The binder, a nanobody, covers a mostly helical surface of the Enterocin A Immunity protein from Streptococcus. The patch takes in two helical stretches and the short loop between them, and mixes nonpolar, polar and charged side chains.

Target sequence: MMKTNDKVKQNQIMTDCYNLLLNPDIYSEERELLLEYKQKVEAGRDFSRQSYRLCRDLQRLSLRYFQEKKKLSLPVKAFYDSLNDLERAELRNNEIAKGIIAASATWL

Starting nanobody sequence: DVQLVESGGGLVQPGGSLRLSCAASGFTISDFLSGWFRQAPGKEREFIGSISARDSRTFYAVSEKGRFTISRDNSKNTLYLQMNSLRPEDTAVYYCAATGRVGGTLQMYWGQGTLVTVSS

In silico complex, binder last:
Amino acid sequence: MMKTNDKVKQNQIMTDCYNLLLNPDIYSEERELLLEYKQKVEAGRDFSRQSYRLCRDLQRLSLRYFQEKKKLSLPVKAFYDSLNDLERAELRNNEIAKGIIAASATWL
Amino acid sequence: DVQLVESGGGLVQPGGSLRLSCAASGFTISDFLSGWFRQAPGKEREFIGSISARDSRTFYAVSEKGRFTISRDNSKNTLYLQMNSLRPEDTAVYYCAATGRVGGTLQMYWGQGTLVTVSS
Repeated sequence: MMKTNDKVKQNQIMTDCYNLLLNPDIYSEERELLLEYKQKVEAGRDFSRQSYRLCRDLQRLSLRYFQEKKKLSLPVKAFYDSLNDLERAELRNNEIAKGIIAASATWL
Repeated sequence: DVQLVESGGGLVQPGGSLRLSCAASGFTISDFLSGWFRQAPGKEREFIGSISARDSRTFYAVSEKGRFTISRDNSKNTLYLQMNSLRPEDTAVYYCAATGRVGGTLQMYWGQGTLVTVSS
């Protein structure tokens, strides 16, 4: 059952995603990942799972950029940080509900 | 030749209304995610809102106060921003933008802007 608070969080994340997609200052590869994410969420795919995949994909892109002496664009980095914090909080809540202790230091 | 051209800006009194137009040429605007930004002098660009390509769903910035409405007329290939209850702090250059794929290649189009001045 989707709670009202979860729908508000989803609406905010998607608004931020649309802002980034239309921002000319993000890199093309960042725009590609955000567009795929938007399309899957709009198609009714699981919001939490798609958000986790986006975090993973941005992490991978960031590592590749580092090798090229480049970083994620500042707007995308800020979005990643907020999305990553949300994903960590949801993982911790699920583990509490199932009696599983979160191991945040091992999710590398 | 691809182009986005904003129009409808000008001087308006506080409390007034304006409708901005964004005419697209060289591509079909309804195939793209599109939307509006503004930038006041000395400030960062501010997202206003967007309208989706397929189902025309609109999304507005968190700070949106219900005064602005985005719409699209597909027969005129034109995006609109209806602005009501305008205030001096709405003074800015207003831009439309669009992103989508053409032949598998992701495109990003940005207009040149139209100035809106709200002054008593």

All structures and binding outcomes here are computed, and none is measured. Numbering is sequential along each chain and follows no antibody scheme. Each step makes one substitution in the template, meaning the best design so far.

## Step 1: G35R

Binder Gly35, in CDR1, only grazes target Leu22. With G35R, predicted binding goes down, and the template is kept. The nanobody adopts a different pose, with Arg35 against target Pro24 and salt-bridged to Asp25. Arginine probably cannot fit the original arrangement, and the new charge pair does not appear to compensate.

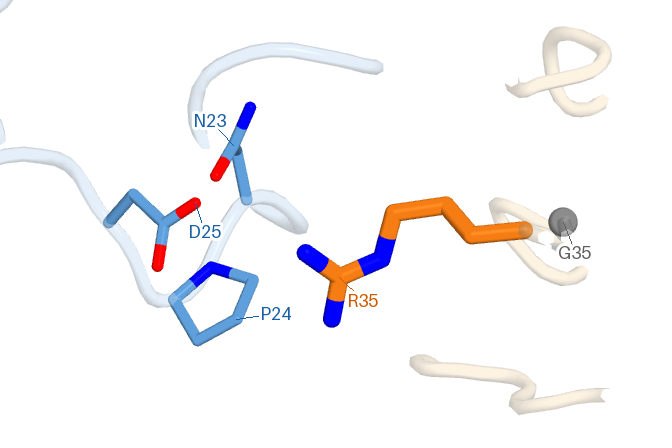
G35R, with the old binder laid onto the new pose, shows the old residue in gray, the new in orange, and target Asn23, Pro24 and Asp25 in blue. Throughout, dashed lines are the polar contacts of just the one model drawn; the description keeps to bonds found in a majority of the models.

## Step 2: T99V

Binder Thr99, in CDR3, rests against target Leu21. Set against the template, T99V is predicted to be a roughly equivalent binder, so threonine stays. Valine touches both Leu21 and Leu22 of the target. It has nearly the same branched shape as threonine, which suggests that the hydroxyl is dispensable.

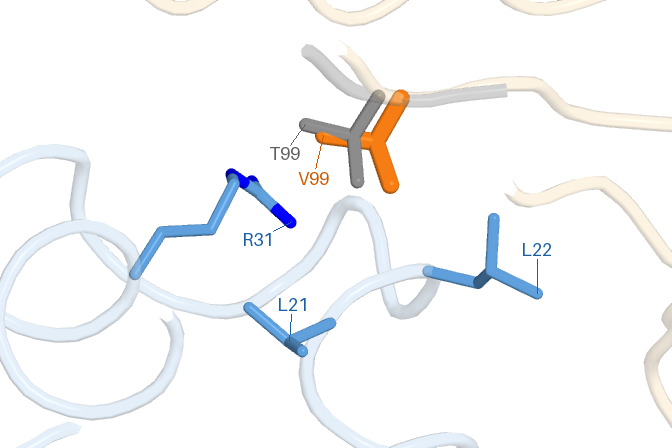
T99V beside target Leu21, Leu22 and Arg31.

## Step 3: T99Y

The same threonine next to target Leu21 becomes tyrosine. Flag on T99Y: a large predicted loss of affinity. No reliable bound arrangement emerges. A space that accepts threonine or valine is probably too small for an aromatic ring.

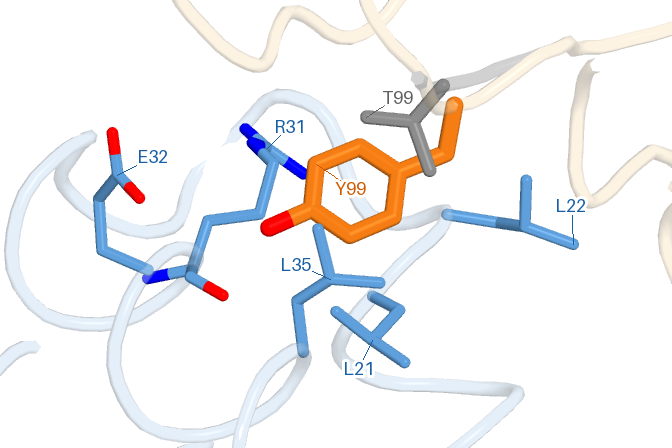
T99Y laid onto the template's pose, near target Leu21, Leu22 and Arg31.

## Step 4: R101N

Binder Arg101, in CDR3, forms a salt bridge with target Glu32. Modelled binding drops sharply with R101N, and the nanobody's placement becomes uncertain. Asparagine is neutral and much shorter, so the likely cost is the lost charge pair.

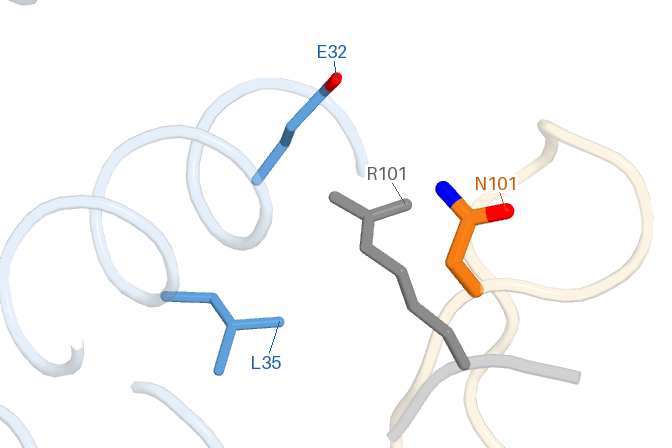
R101N beside target Glu32 and Leu35.

## Step 5: L33G

Binder Leu33, in CDR1, nestles among target Tyr18, Leu21, Leu22 and Lys38. The L33G variant is predicted to be a far weaker binder than the template. It has no dependable docking position. Removing the side chain probably leaves a hole in a nonpolar cluster, and glycine may also loosen the loop.

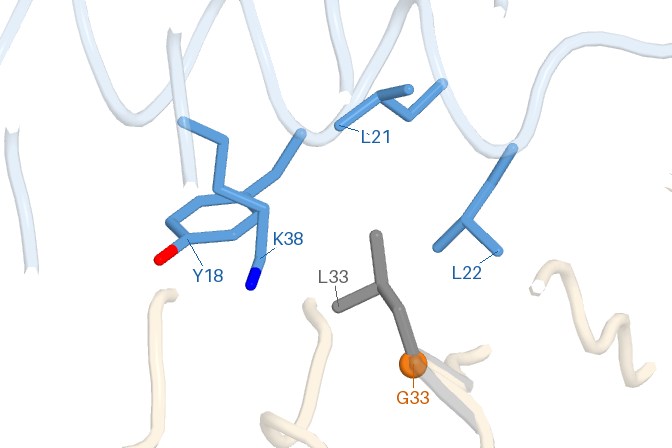
L33G overlaid on the template's pose, with target Tyr18, Leu21, Leu22 and Lys38.

## Step 6: L106W

Binder Leu106, in CDR3, lies along target Arg31 and Glu32. L106W is flagged for a loss of computed affinity. Its contacts cannot be assigned with confidence. Charged side chains have carbon stems that leucine can lean on, and tryptophan may be too broad for that spot.

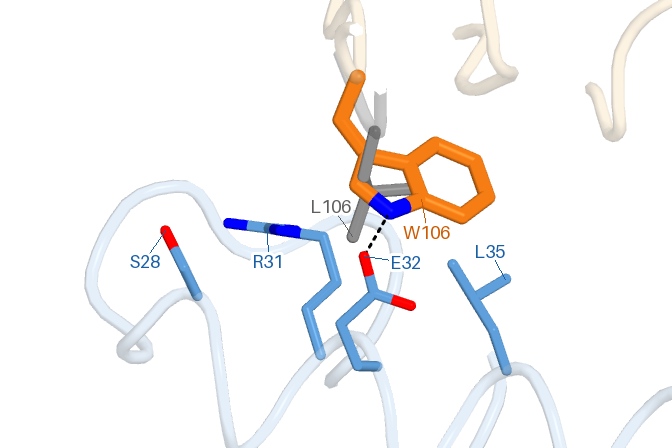
L106W among target Ser28, Arg31, Glu32 and Leu35.

## Step 7: G35F

Phenylalanine replaces binder Gly35, which just reaches target Leu22. Predicted binding falls steeply with G35F, and the complex has no settled geometry. The glycine's slight contact may reflect a close approach of the two proteins, with no room for a ring.

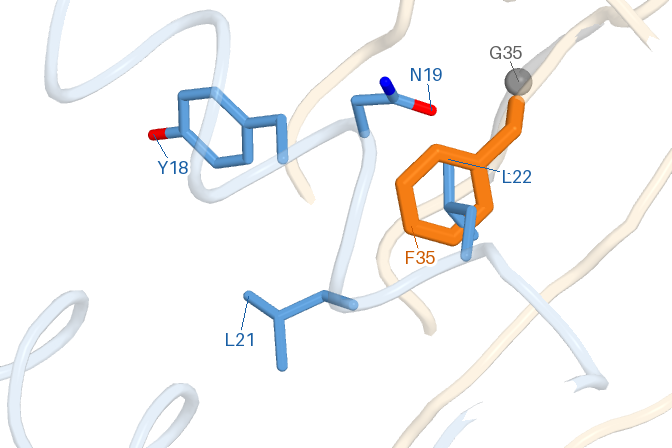
G35F placed in the template's pose, with target Tyr18, Asn19, Leu21 and Leu22.

## Step 8: A97Y

Binder Ala97, at the base of CDR3, touches target Leu22. Compared with the template, A97Y is a much weaker binder in the prediction. No trustworthy pose results. Alanine's methyl group probably lines the hollow that receives Leu22, and tyrosine would fill it.

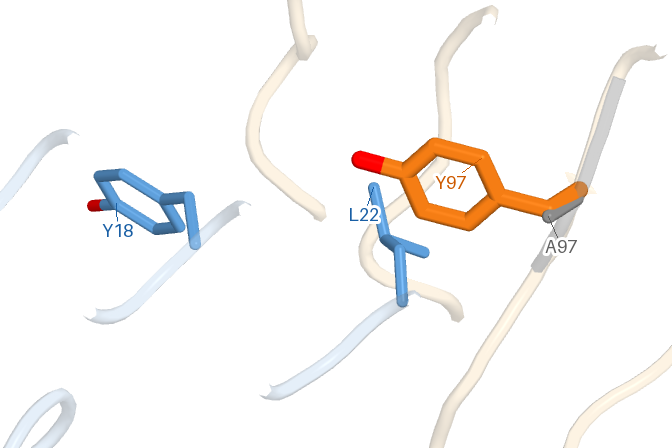
A97Y laid onto the template's pose, beside target Tyr18 and Leu22.

## Step 9: R101L

Binder Arg101, the partner of target Glu32, now becomes leucine. Flag on R101L: a steep fall in expected affinity. The binding geometry is unresolved. Neither polar asparagine nor nonpolar leucine stands in for arginine, which points to a need for its charge, its reach or both.

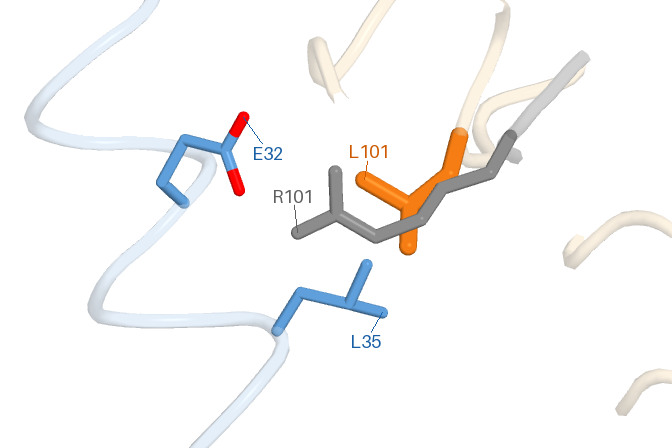
R101L overlaid on the template's pose, near target Glu32 and Leu35.

## Step 10: G35I

Isoleucine takes the place of binder Gly35, at the edge of target Leu22. With G35I, computed binding goes far down, and the nanobody cannot be placed reliably. A nonpolar group should suit a leucine neighbour chemically, so crowding from branching near the backbone is the likelier problem.

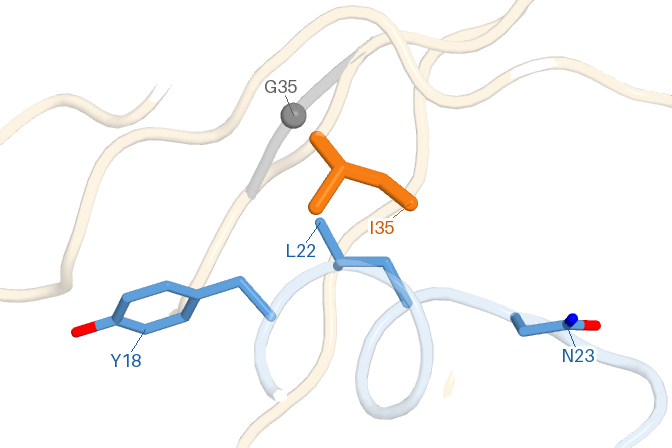
G35I placed in the template's pose, with target Tyr18, Leu22 and Asn23.

## Step 11: F59W

Binder Phe59, in CDR2, leans on target Tyr18. The F59W variant is predicted to bind more strongly than the template, and becomes the new template.

Trp59 keeps the Tyr18 contact, adds a hydrogen bond to it, and extends to target Asn11 and Met14. Elsewhere, binder Phe37 gains contact with target Asn19, and binder Thr99 with target Leu22. The larger ring system probably helps by covering more of the helix, and it carries an NH donor that phenylalanine lacks.

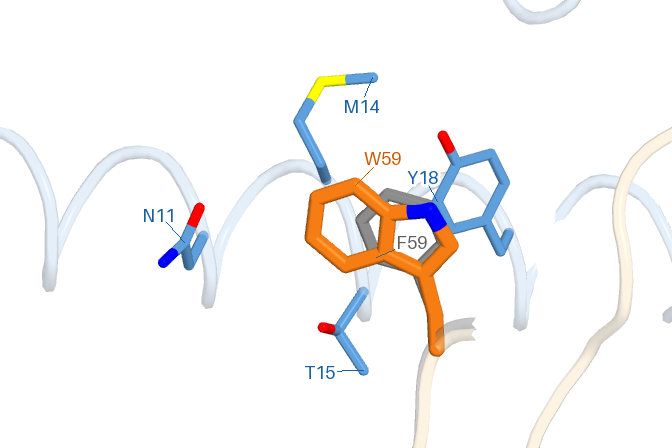
F59W with target Asn11, Met14, Thr15 and Tyr18.

## Step 12: L106K

In this template, binder Leu106 contacts target Arg31, Glu32 and Leu35. L106K draws a flag for a large predicted affinity loss, with no credible pose. Although lysine could in principle pair with Glu32, it would also bring positive charge near Arg31 and give up leucine's compact nonpolar surface. Either could account for the loss.

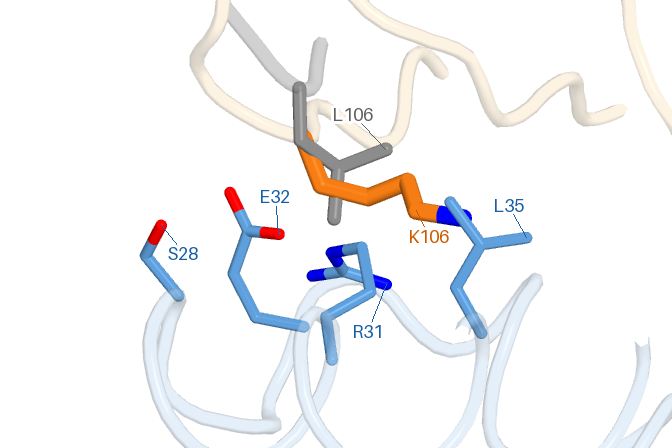
L106K laid onto the template's pose, near target Arg31, Glu32 and Leu35.

## Step 13: T99N

Binder Thr99 now touches both Leu21 and Leu22 of the target. Modelled binding declines heavily with T99N, leaving the interface undefined. Asparagine is close to threonine in size, but its polar amide probably suits two leucines poorly. Taken with valine and tyrosine, this suggests a site for a small, branched residue bearing a methyl group.

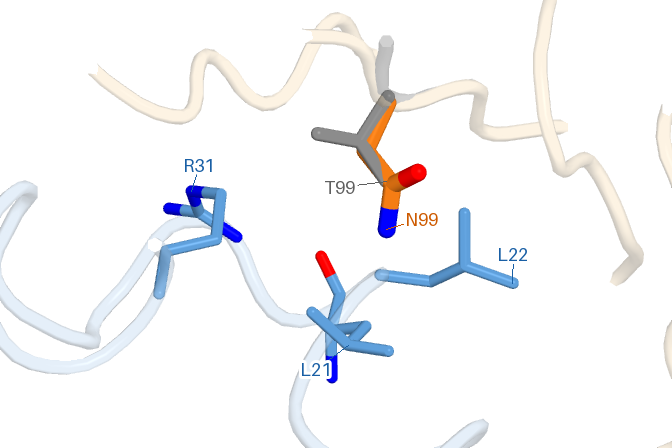
T99N overlaid on the template's pose, with target Leu21, Leu22 and Arg31.

## Step 14: L106F

Phenylalanine replaces binder Leu106 against target Arg31, Glu32 and Leu35. Next to the template, L106F is expected to be a far weaker binder. Its placement is doubtful. Both aromatic replacements and lysine fare worse than leucine, so shape seems to matter as well as nonpolar character.

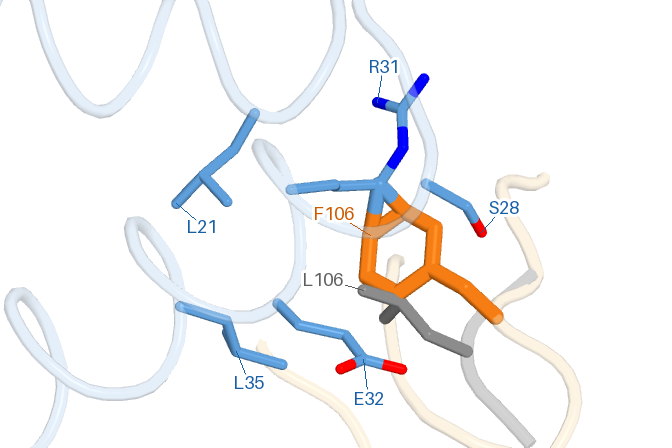
L106F among target Leu21, Ser28, Arg31, Glu32 and Leu35.

## Step 15: M108F

Binder Met108, in CDR3, sits against target Leu22, Pro24 and Arg31. Flag on M108F: a predicted gain in affinity. It joins F59W in the template.

Phe108 retains those neighbours and adds target Asn23. A rigid, flat ring may fit the target's loop better than flexible methionine does. The surroundings shift too: binder Phe37 trades target Asn19 and Leu22 for Pro24, binder Arg45 meets target Asn23, and binder Arg101 meets target Leu35, while binder Thr99 loses target Leu22. The benefit may therefore come partly from this wider resettling.

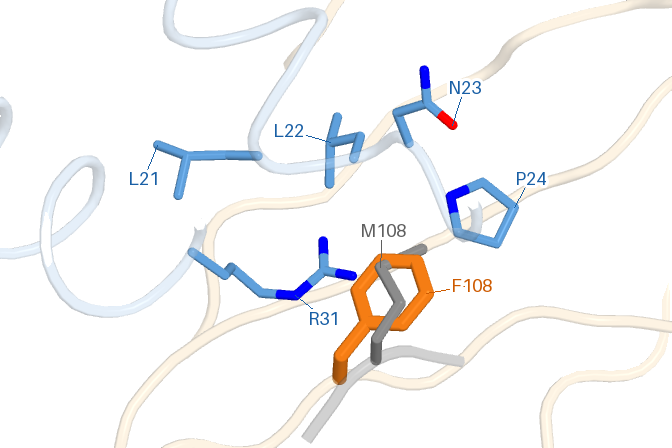
M108F with target Leu21, Leu22, Asn23, Pro24 and Arg31.

## Step 16: A97F

Binder Ala97, still against target Leu22, becomes phenylalanine. Predicted binding drops a long way with A97F, and no convincing complex forms. Since tyrosine behaves similarly, the likely obstacle is the bulk of the ring, with or without a hydroxyl.

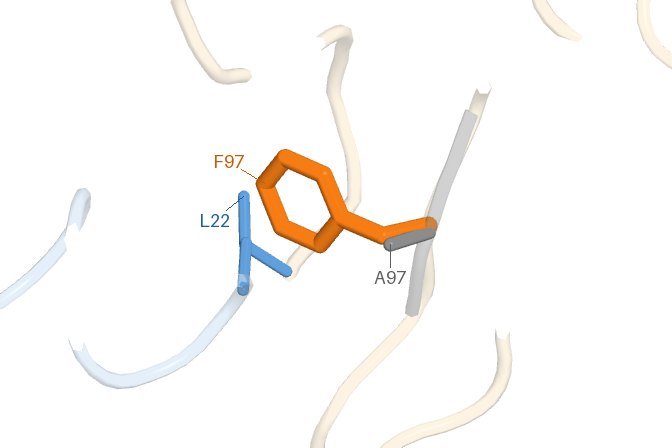
A97F placed in the template's pose, beside target Leu22.

## Step 17: G35M

Methionine replaces binder Gly35, which brushes target Leu22. The G35M variant is computed to bind much more weakly than the template, and its pose is uncertain. Even a flexible, unbranched chain appears not to fit. All four replacements tried here are consistent with a shortage of space.

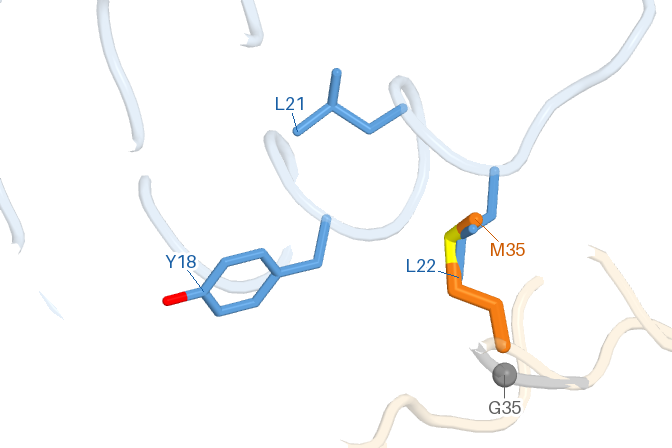
G35M laid onto the template's pose, with target Tyr18, Leu21 and Leu22.

## Step 18: G100L

Binder Gly100, in CDR3, makes only marginal contact with target Leu35. G100L is flagged for a large loss of modelled affinity. There is no reliable interface to explain why. Leucine may crowd the target, or CDR3 may need a backbone conformation that glycine adopts more easily.

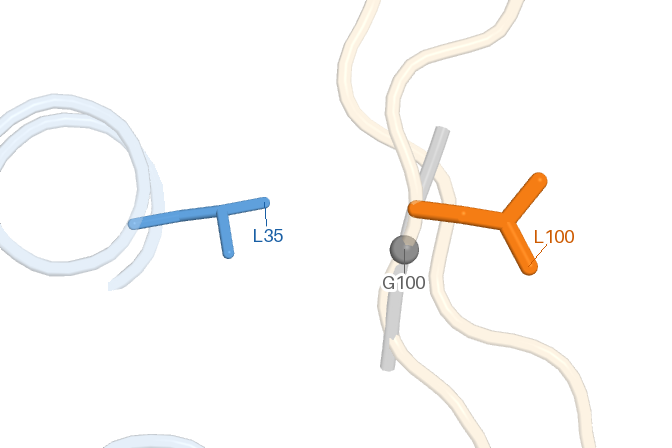
G100L beside target Leu35.

## Step 19: S34F

Binder Ser34, in CDR1, scarcely reaches target Leu22. With S34F, predicted binding falls sharply. Phe34 makes similarly slight contact. Binder Phe37 moves from target Pro24 to Leu22, binder Arg45 loses target Asn23, and binder Leu106 loses target Ser28. The contacts at position 34 do not explain the loss, though the ring might disturb the nanobody's own packing.

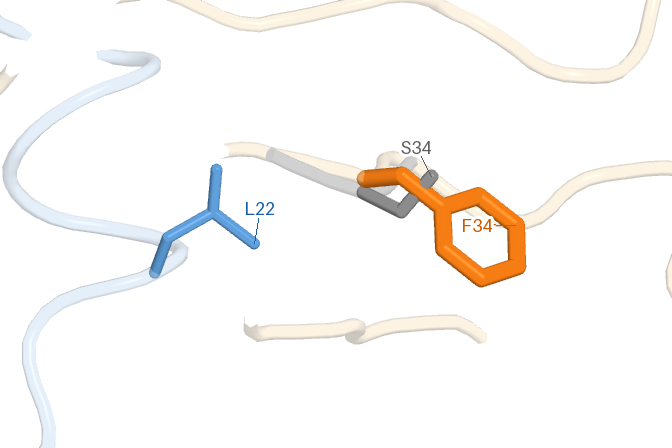
S34F beside target Leu22.

## The resulting design

The best design overall is F59W/M108F, which is predicted to bind far better than the starting nanobody.

Final sequence: DVQLVESGGGLVQPGGSLRLSCAASGFTISDFLSGWFRQAPGKEREFIGSISARDSRTWYAVSEKGRFTISRDNSKNTLYLQMNSLRPEDTAVYYCAATGRVGGTLQFYWGQGTLVTVSS

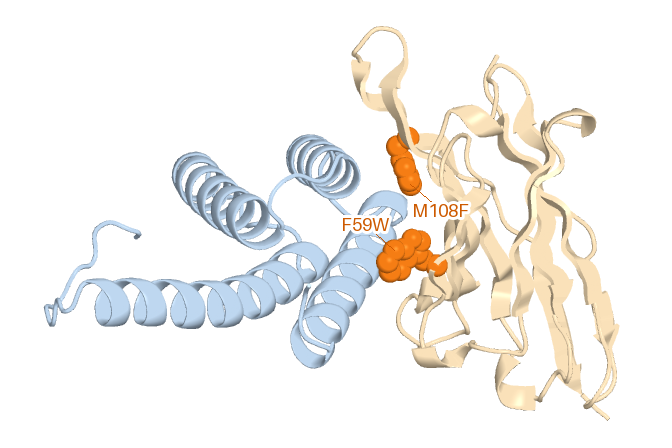
The whole final complex, with the target pale blue, the binder pale orange and the F59W/M108F side chains as orange spheres.

## What this target wants

The predictions favor a close nonpolar fit around target Tyr18, Leu21 and Leu22. Binder Leu33 spans this cluster, supported by small residues: alanine at 97, and threonine or valine at 99.

On either side, the predictions favor aromatic rings. Binder Trp59 covers target Asn11 and Tyr18, and binder Phe108 covers target Leu22, Asn23, Pro24 and Arg31. Near target Glu32, the preferred binder residues are arginine at 101, for the salt bridge, and leucine at 106. The framework also makes contact, through Phe47 on target Thr15, Tyr18 and Asn19, Arg45 on target Asn23, and Phe37 and Trp110 on target Pro24, although no step tests these positions.

In the binder, the predictions argue against adding bulk at Ser34, Gly35, Ala97 or Gly100, stripping the side chain from Leu33, or exchanging Arg101 for a shorter neutral residue. They also disfavor tyrosine or asparagine at 99, and an aromatic ring or lysine at 106. Light contact is a poor guide to spare room on this surface: the larger rings that help, at 59 and 108, both replace sizeable side chains that already lie against the target.